# Designing an antibody Fv against a PilZ domain-containing protein

The target is a PilZ domain-containing protein from Alphaproteobacteria: MSEDERSAQRHRTLKSGKIVFNDGRSTFDCVIRNLSDTGAKLTVTSAFGVPHRFVLAMTDGRRLDCELAWHSETEIGVRFI

The starting antibody Fv has no well-defined position on it: VH: DVQLQESGPSLVKPSQTLSLTCSVTGDSVRRGSWSWIRKFPGNRLEYMGYVSRSGSGFYNPSLKSRISITRDTSKNQYYLDLNSVTTEDTATYYCANDNLAYWGQGTLVTVSA VL: DIVLTQSPATLSVTPGNSVSLSCRASQSVSSSLHWYQQKSHESPRLLIKAASQSVSGIPSRFSGSGSGTDFTLSINSVETEDFGMYFCQQGQLLLSTFGGGTKLEIK

Modelled complex:
């Protein structure tokens, strides 16, 4: 793999998202790591204060209802409902 | 390919409820979130709200007391109900998918006495 | 609410020339800004998603740029079929909003 190809691979955008709750009035920024038909892994600055239910709003306009499945300090696993 | 088609009355009297249906083919209403948008005379677009994959509705606050968006997954349809309409609700109504990539053809609804 | 302000309101252009349309957001929408074309008696058509990403079936003369609050739709070498309204739309929050539109017309 050439240095140019490695650099091009680094330009691939990590999917950005927002954890949205409180009738759309509150948000946390997140990065979507592993996205499937049934769930996702999200990276956040802090998982403190993330509610059990929220909407994941993606930059492409999708909005997915989520239920918190597990979390660490900076990672969140979600199930889509 | 996903196709959406609005249906319902083209004329509604003030104070009545405007009820529209969106029929979806090529995708499952159950698997997505589905939106209603309207365009007023003068080319102003307004996002009205959506029904989520879980069946929960989210509504534009300006309409929240008057609007309901629901679905019937067995018919692969979703619906707009807008109560207590006035002439200011005259617009072309569109259904669309969650990221607004697929739109219906639109239906003009006139509210007049 | 996030207000999107489009300028100019009307843009007259001779086919073959290139143009740029502006959309400014009242607060950052990051890259969650989308562009639509709407011709007379048609529904809106998605041209550019997420500020700059191409959409299948859209001519390559359409391109988008920007992030945060300042966004541009560029049309390189406008064709006669490009006449109509152009709208920006943000989807960063649950309440999506649209700009007031730019009318593109033949000079």
């Amino acid at each position: 793999m050439s240095e140019d190809e490695r650099s091009a691979q680094r330009h691939r955008t990590l999917k950005s998202g927002k954890i949205v709750f409180n009738d759309g009035r509150s948000t946390f920024d997140c990065v979507i790591r592993n996205l499937s038909d049934t769930g996702a892994k999200l990276t956040v600055t802090s998982a403190f204060g993330v509610p059990h239910r929220f909407v994941l709003a993606m930059t492409d306009g999708r909005r997915l209802d989520c239920e918190l499945a597990w979390h660490s300090e900076t990672e969140i696993g979600v199930r889509f409902i | 390919d996903v196709q959406l088609q609005e249906s319902g009355p083209s004329l509604v009297k003030p104070s009545q409820t405007l009820s529209l249906t969106c029929s979806v083919t090529g995708d499952s209403v159950r698997r997505g979130s589905w939106s209603w948008i309207r365009k007023f005379p003068g080319n102003r677009l307004e996002y009205m709200g959506y029904v989520s994959r879980s069946g929960s509705g989210f509504y534009n606050p300006s309409l929240k007391s008057r609007i309901s968006i629901t679905r019937d997954t067995s018919k692969n349809q979703y619906y707009l109900d807008l109560n207590s309409v006035t002439t200011e609700d005259t617009a072309t109504y569109y259904c669309a998918n969650d990221n607004l990539a697929y739109w219906g053809q639109g239906t003009l609804v006139t509210v007049s006495a | 609410d996030i207000v999107l302000t489009q300028s100019p309101a009307t843009l007259s252009v001779t086919p073959g020339n290139s143009v740029s349309l502006s959309c400014r957001a009242s607060q950052s929408v990051s890259s969650s800004l989308h562009w639509y074309q709407q011709k007379s008696h048609e529904s809106p058509r998605l041209l550019i998603k997420a500020a700059s990403q191409s959409v299948s079936g859209i001519p390559s003369r359409f391109s988008g740029s920007g992030s945060g609050t300042d966004f541009t739709l560029s049309i390189n070498s406008v064709e006669t079929e490009d006449f109509g309204m152009y709208f920006c739309q943000q989807g960063q929050l649950l309440l999506s909003t649209f700009g007031g539109g730019t009318k593109l017309e033949i000079k």

All structures and binding effects here are computed, not measured. H: and L: mark the binder's heavy and light chains, numbered sequentially; unprefixed residues are the target's. Each variant is compared with the template, the best design so far.

## H:Ser52→Leu and H:Asp98→Ser

Problem: How should this variant rank against the template?

Solution: Below it in predicted binding. Neither design docks convincingly, so contacts cannot explain these CDR-H2 and CDR-H3 changes.

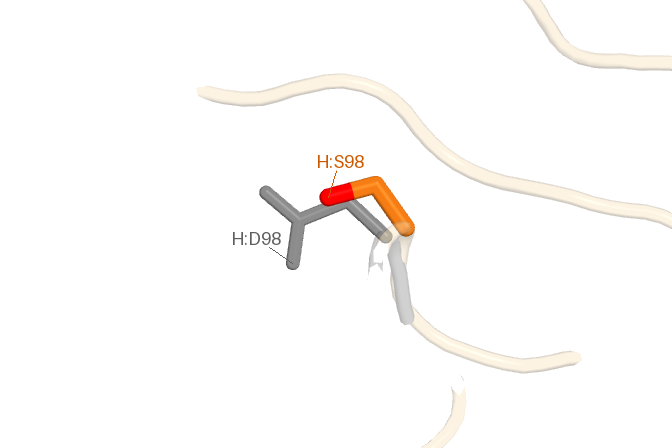
H:Asp98→Ser, with no target residue nearby; close-ups show old side chains gray, new ones orange and target residues blue. Dashes in these pictures mark polar contacts in a single prediction; a bond that most other predictions lack is treated as absent in the text.

## L:Gly91→Thr and L:Gln92→Asp

Problem: What effect on binding is expected?

Solution: An enhancement. A defined pose emerges: in CDR-L3, L:Thr91 rests against Gly61 and L:Asp92 forms a salt bridge with Lys18. Either may help anchor the loop. This becomes the template.

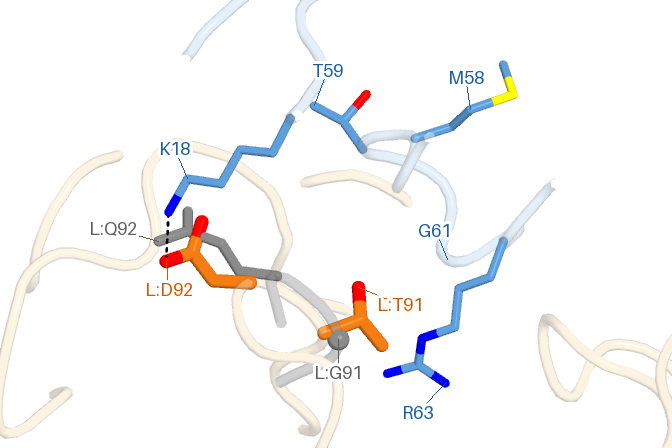
L:Gly91→Thr and L:Gln92→Asp near Lys18 and Gly61.

## H:Ser33→Lys and H:Ser52→Thr

Problem: Would you keep this variant or drop it?

Solution: Drop it; predicted binding suffers greatly. In the template, H:Ser33 of CDR-H1 grazes Arg63 and H:Ser52 hydrogen-bonds to Asp65. The variant has no reliable pose, perhaps because lysine repels Arg63 or threonine's branch fits poorly.

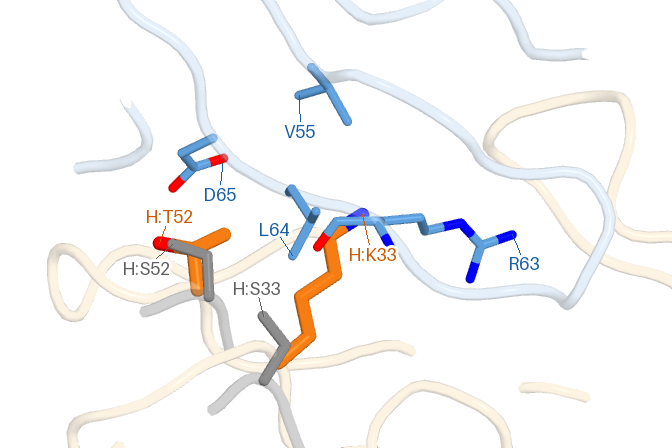
H:Ser33→Lys and H:Ser52→Thr overlaid near Arg63 and Asp65.

## H:Ser54→His and L:Asp92→Trp

Problem: Is this pair enhancing, neutral or detrimental?

Solution: Strongly detrimental to predicted affinity. Bulky rings replace two polar links, from CDR-H2's H:Ser54 to Asp65 and from L:Asp92 to Lys18. The pose becomes uncertain, and either change could be responsible.

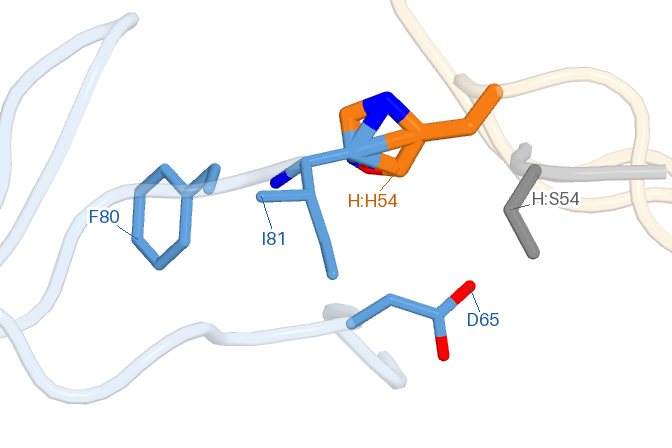
H:Ser54→His near Asp65, Phe80 and Ile81.

## H:Arg53→Lys and L:His34→Tyr

Problem: Is this variant worth synthesizing for tighter binding?

Solution: No, it is predicted to bind far worse. In the template, H:Arg53 of CDR-H2 brushes Leu64, Phe80 and Ile81, while L:His34 of CDR-L1 lies against Asp60. No dependable pose remains; the larger tyrosine may crowd Asp60's loop.

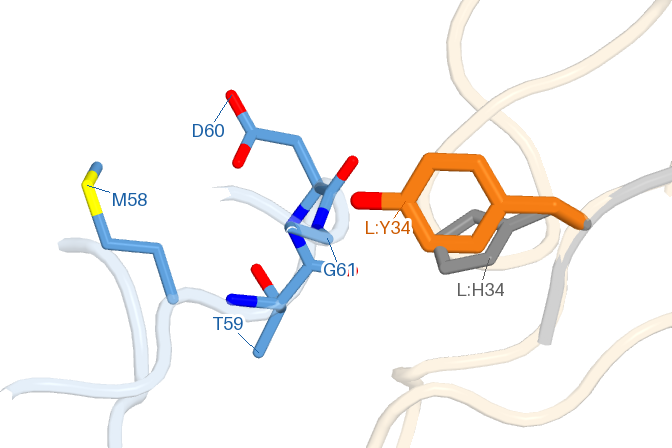
L:His34→Tyr overlaid near Thr59 and Asp60.

## L:Ser32→Arg and L:Ser96→Arg

Problem: Where does this variant rank?

Solution: Far below the template in predicted binding. The serines, in CDR-L1 and CDR-L3, lightly touch Thr59 and Arg63 respectively. With two long cations facing an already basic surface, the defined pose disappears, plausibly through crowding or repulsion.

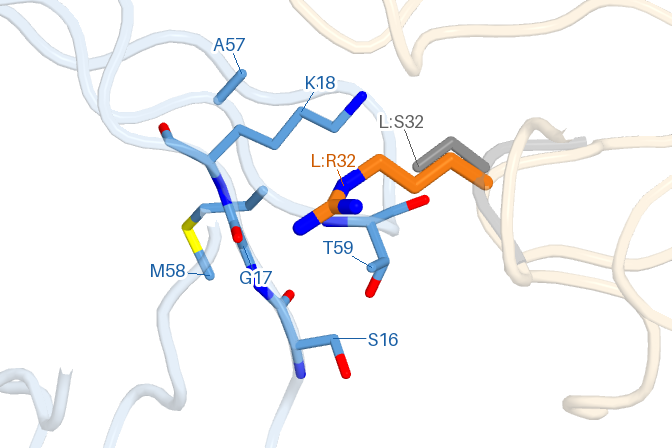
L:Ser32→Arg overlaid near Lys18 and Thr59.

## L:Ser32→Ala and L:Leu93→Gly

Problem: Briefly, what should these changes do to binding?

Solution: They are expected to enhance it. L:Ala32 settles against Thr59, which serine only skims. In CDR-L3, L:Gly93 gives up leucine's backbone hydrogen bond to Arg63, but neighboring L:Leu94 gains contact with Gly24. Smaller residues may allow closer seating. Both carry forward.

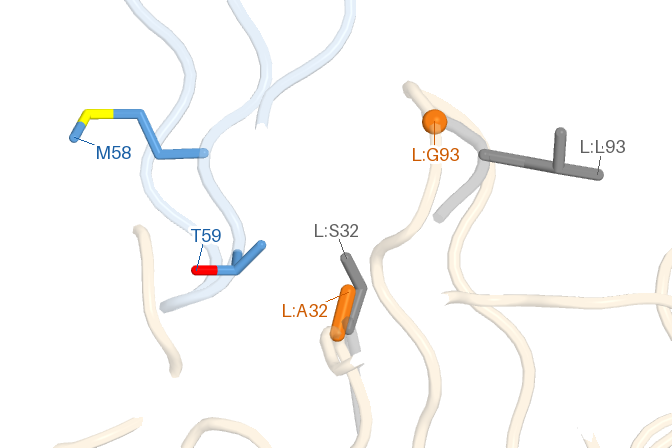
L:Ser32→Ala and L:Leu93→Gly with Met58 and Thr59.

## H:Asp98→Tyr and L:Leu94→Val

Problem: Keep or drop?

Solution: Drop; modelled binding falls sharply. The template's H:Asp98 lies against Arg62 and hydrogen-bonds to Arg63's backbone, while L:Leu94 touches Val20, Gly24, Val55 and Arg63. The variant finds no stable placement, possibly because both footholds are disturbed at once.

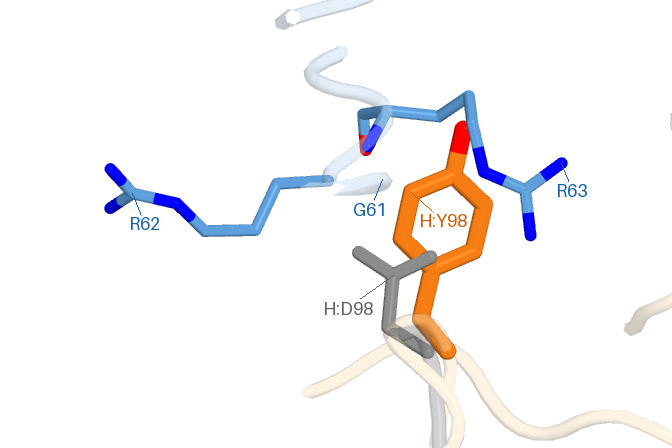
H:Asp98→Tyr overlaid near Gly61, Arg62 and Arg63.

## H:Tyr50→Gln, H:Ser52→Leu and H:Asp98→Tyr

Problem: How would you classify this combination's effect on affinity?

Solution: Enhancing, by prediction. In CDR-H2, H:Gln50 keeps tyrosine's contact with Arg63, and its amide adds hydrogen bonds to the Gly61 and Arg63 backbone. H:Leu52 trades serine's bond to Asp65 for packing against Arg63 and Leu64. H:Tyr98 contacts Asp60 and Arg62, hydrogen-bonding to the latter.

The pose shifts: H:Ser54 now packs against Asp65 and Ile81, and H:Ser56 bonds to Asp65, while packing is lost between H:Asn99 and Gly61, L:His34 and Asp60, and L:Asp92 and Lys18. H:Leu52 and H:Tyr98 both appear in earlier losing variants, so context apparently matters. All three carry forward.

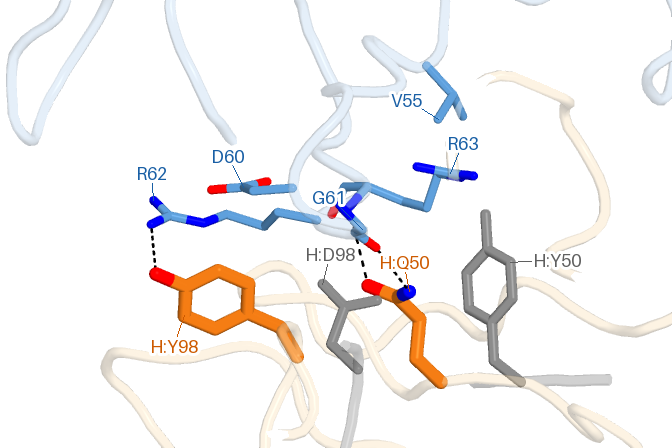
H:Tyr50→Gln and H:Asp98→Tyr near Asp60, Gly61, Arg62 and Arg63.

## H:Arg53→Lys and H:Ser54→Leu

Problem: Does this variant merit synthesis?

Solution: No, computed binding is much weaker. H:Lys53 keeps arginine's bond to the Asp37 backbone but loses Leu64. H:Leu54 still touches Ile81 but has no hydroxyl for Asp65. H:Leu52 loses Leu64 and H:Phe58 loses Val55, suggesting a loosened CDR-H2 despite a new backbone bond between L:Asp92 and Lys18.

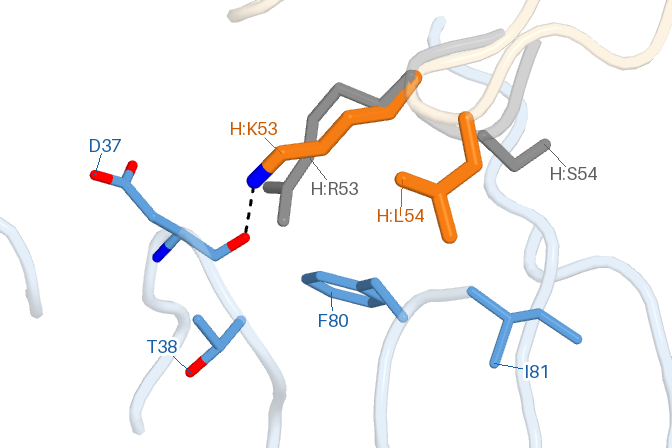
H:Arg53→Lys and H:Ser54→Leu near Asp37, Phe80 and Ile81.

## H:Leu52→Gly and L:Leu94→Gly

Problem: How does this variant compare with the template?

Solution: Its predicted binding ranks far lower. H:Gly52 loses Arg63 and Leu64. L:Gly94 retains a backbone bond to Arg63 but loses packing against Lys18, Val20, Gly24 and Thr27. H:Tyr98's bond to Arg62 also goes. New contact between L:Thr91 and Thr59 seemingly cannot replace two hydrophobic side chains.

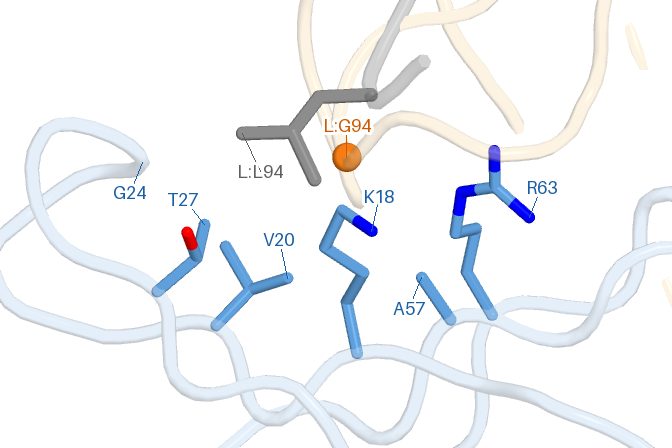
L:Leu94→Gly near Lys18, Val20, Gly24, Thr27 and Arg63.

## H:Ser33→Arg, H:Phe58→Trp and L:Thr91→Lys

Problem: What is the expected effect here?

Solution: Greatly diminished binding. In the template, H:Ser33 skirts Arg62 through Leu64, H:Phe58 of CDR-H2 covers Val55 and Arg63, and L:Thr91 bonds to Thr59's backbone beside Asp60 and Gly61. The variant lacks a credible pose; added bulk or positive charge near the arginines may be why.

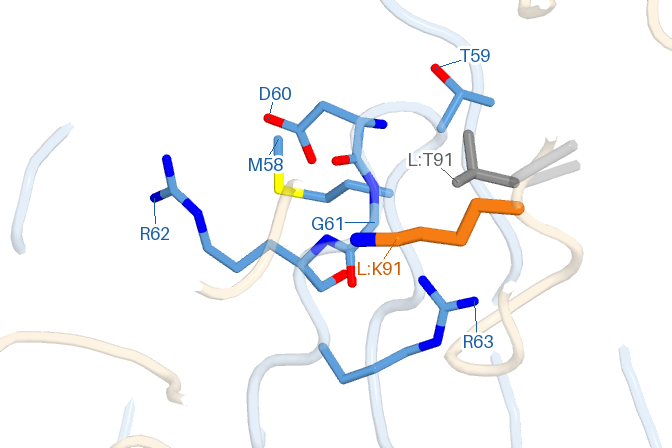
L:Thr91→Lys overlaid near Thr59, Asp60 and Gly61.

## L:Asp92→Phe and L:Leu94→Val

Problem: Would you keep this pair?

Solution: Yes; predicted binding improves. L:Asp92 now only grazes Lys18 and Thr59, whereas L:Phe92 packs against Lys18, plausibly along its hydrocarbon stem. L:Val94 reaches fewer residues than leucine but retains Val20 and the backbone bond to Arg63. Neither change can be credited alone. This becomes the template.

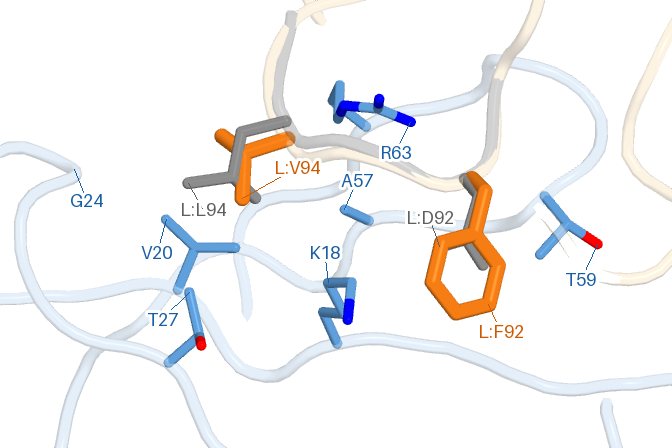
L:Asp92→Phe and L:Leu94→Val near Lys18, Val20 and Arg63.

## H:Leu52→Ile and L:Val94→Phe

Problem: Enhancing, neutral or detrimental?

Solution: Predicted to be strongly detrimental. Existing contacts persist, while H:Ile52 adds Asp65, L:Phe94 adds Gly24 and H:Arg53 gains Leu64. These contacts do not explain the decline.

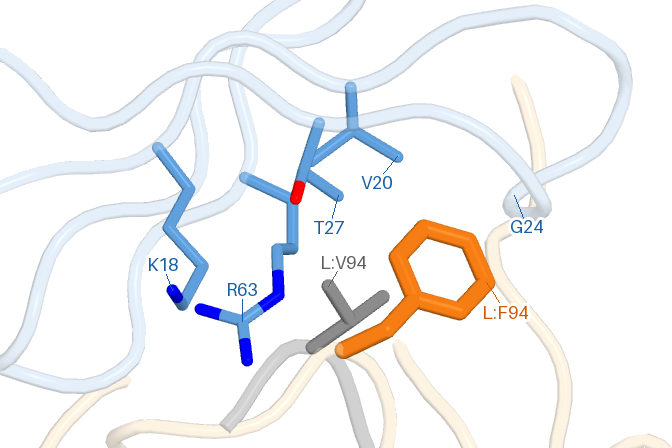
L:Val94→Phe near Val20, Gly24 and Arg63.

## H:Ser33→Lys and L:Phe92→Arg

Problem: Is this one worth making?

Solution: No, much weaker binding is expected. Lysine replaces a serine bordering Arg62 and Arg63, and arginine replaces the ring against Lys18. The pose is no longer clear, consistent with repulsion between like charges.

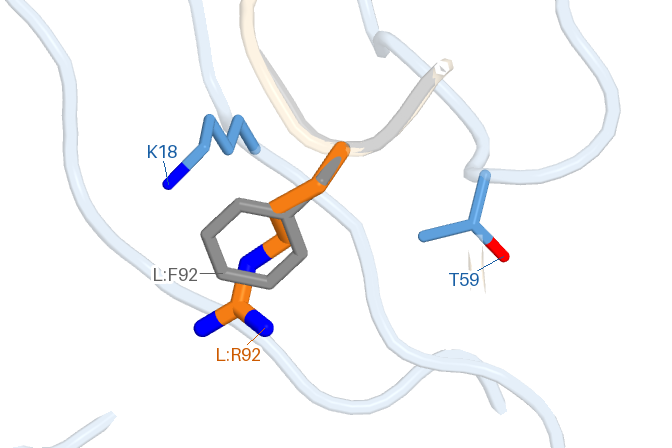
L:Phe92→Arg overlaid near Lys18 and Thr59.

## What this target wants

The best design is the L:Asp92→Phe, L:Leu94→Val variant: VH: DVQLQESGPSLVKPSQTLSLTCSVTGDSVRRGSWSWIRKFPGNRLEYMGQVLRSGSGFYNPSLKSRISITRDTSKNQYYLDLNSVTTEDTATYYCANYNLAYWGQGTLVTVSA VL: DIVLTQSPATLSVTPGNSVSLSCRASQSVSSALHWYQQKSHESPRLLIKAASQSVSGIPSRFSGSGSGTDFTLSINSVETEDFGMYFCQQTFGVLSTFGGGTKLEIK

Its predicted binding far exceeds the starting design's, with moderate confidence in the interface.

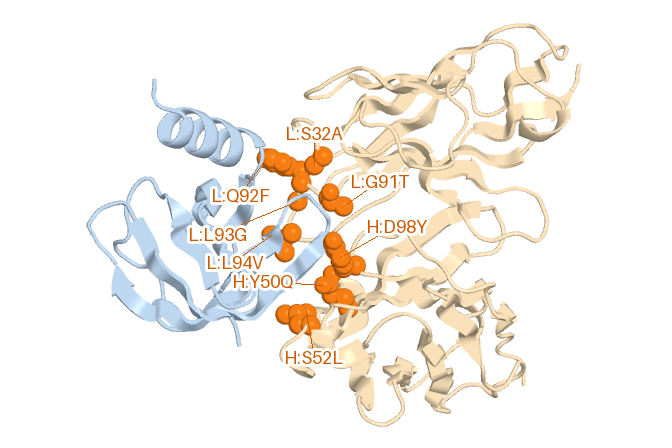
The final complex, target pale blue and binder pale orange, with side chains differing from the start as orange spheres.

The predictions favor gripping the stretch from Thr59 to Asp65, chiefly with CDR-H2 and CDR-L3. Backbone hydrogen bonds come from polar H:Gln50 and L:Thr91 and from the main chain of L:Gly93 and L:Val94, while H:Tyr98 engages Asp60 and Arg62. Small hydroxyls at H:Ser54 and H:Ser56 suit Asp65. At the edges, H:Arg53 reaches Asp37 and Phe80, and framework H:Lys64 pairs with Asp23.

Nonpolar packing is favored from H:Leu52 on Arg63 and Leu64, H:Phe58 on Val55 and Arg63, L:Ala32 on Thr59, L:Phe92 on Lys18, and a medium aliphatic residue at L:94 on Val20.

The predictions disfavor new positive charges near Lys18, Arg62 and Arg63, bulk at H:33 or H:54, and stripping H:52 and L:94 to glycine. Since every variant combines changes, these preferences remain inferences.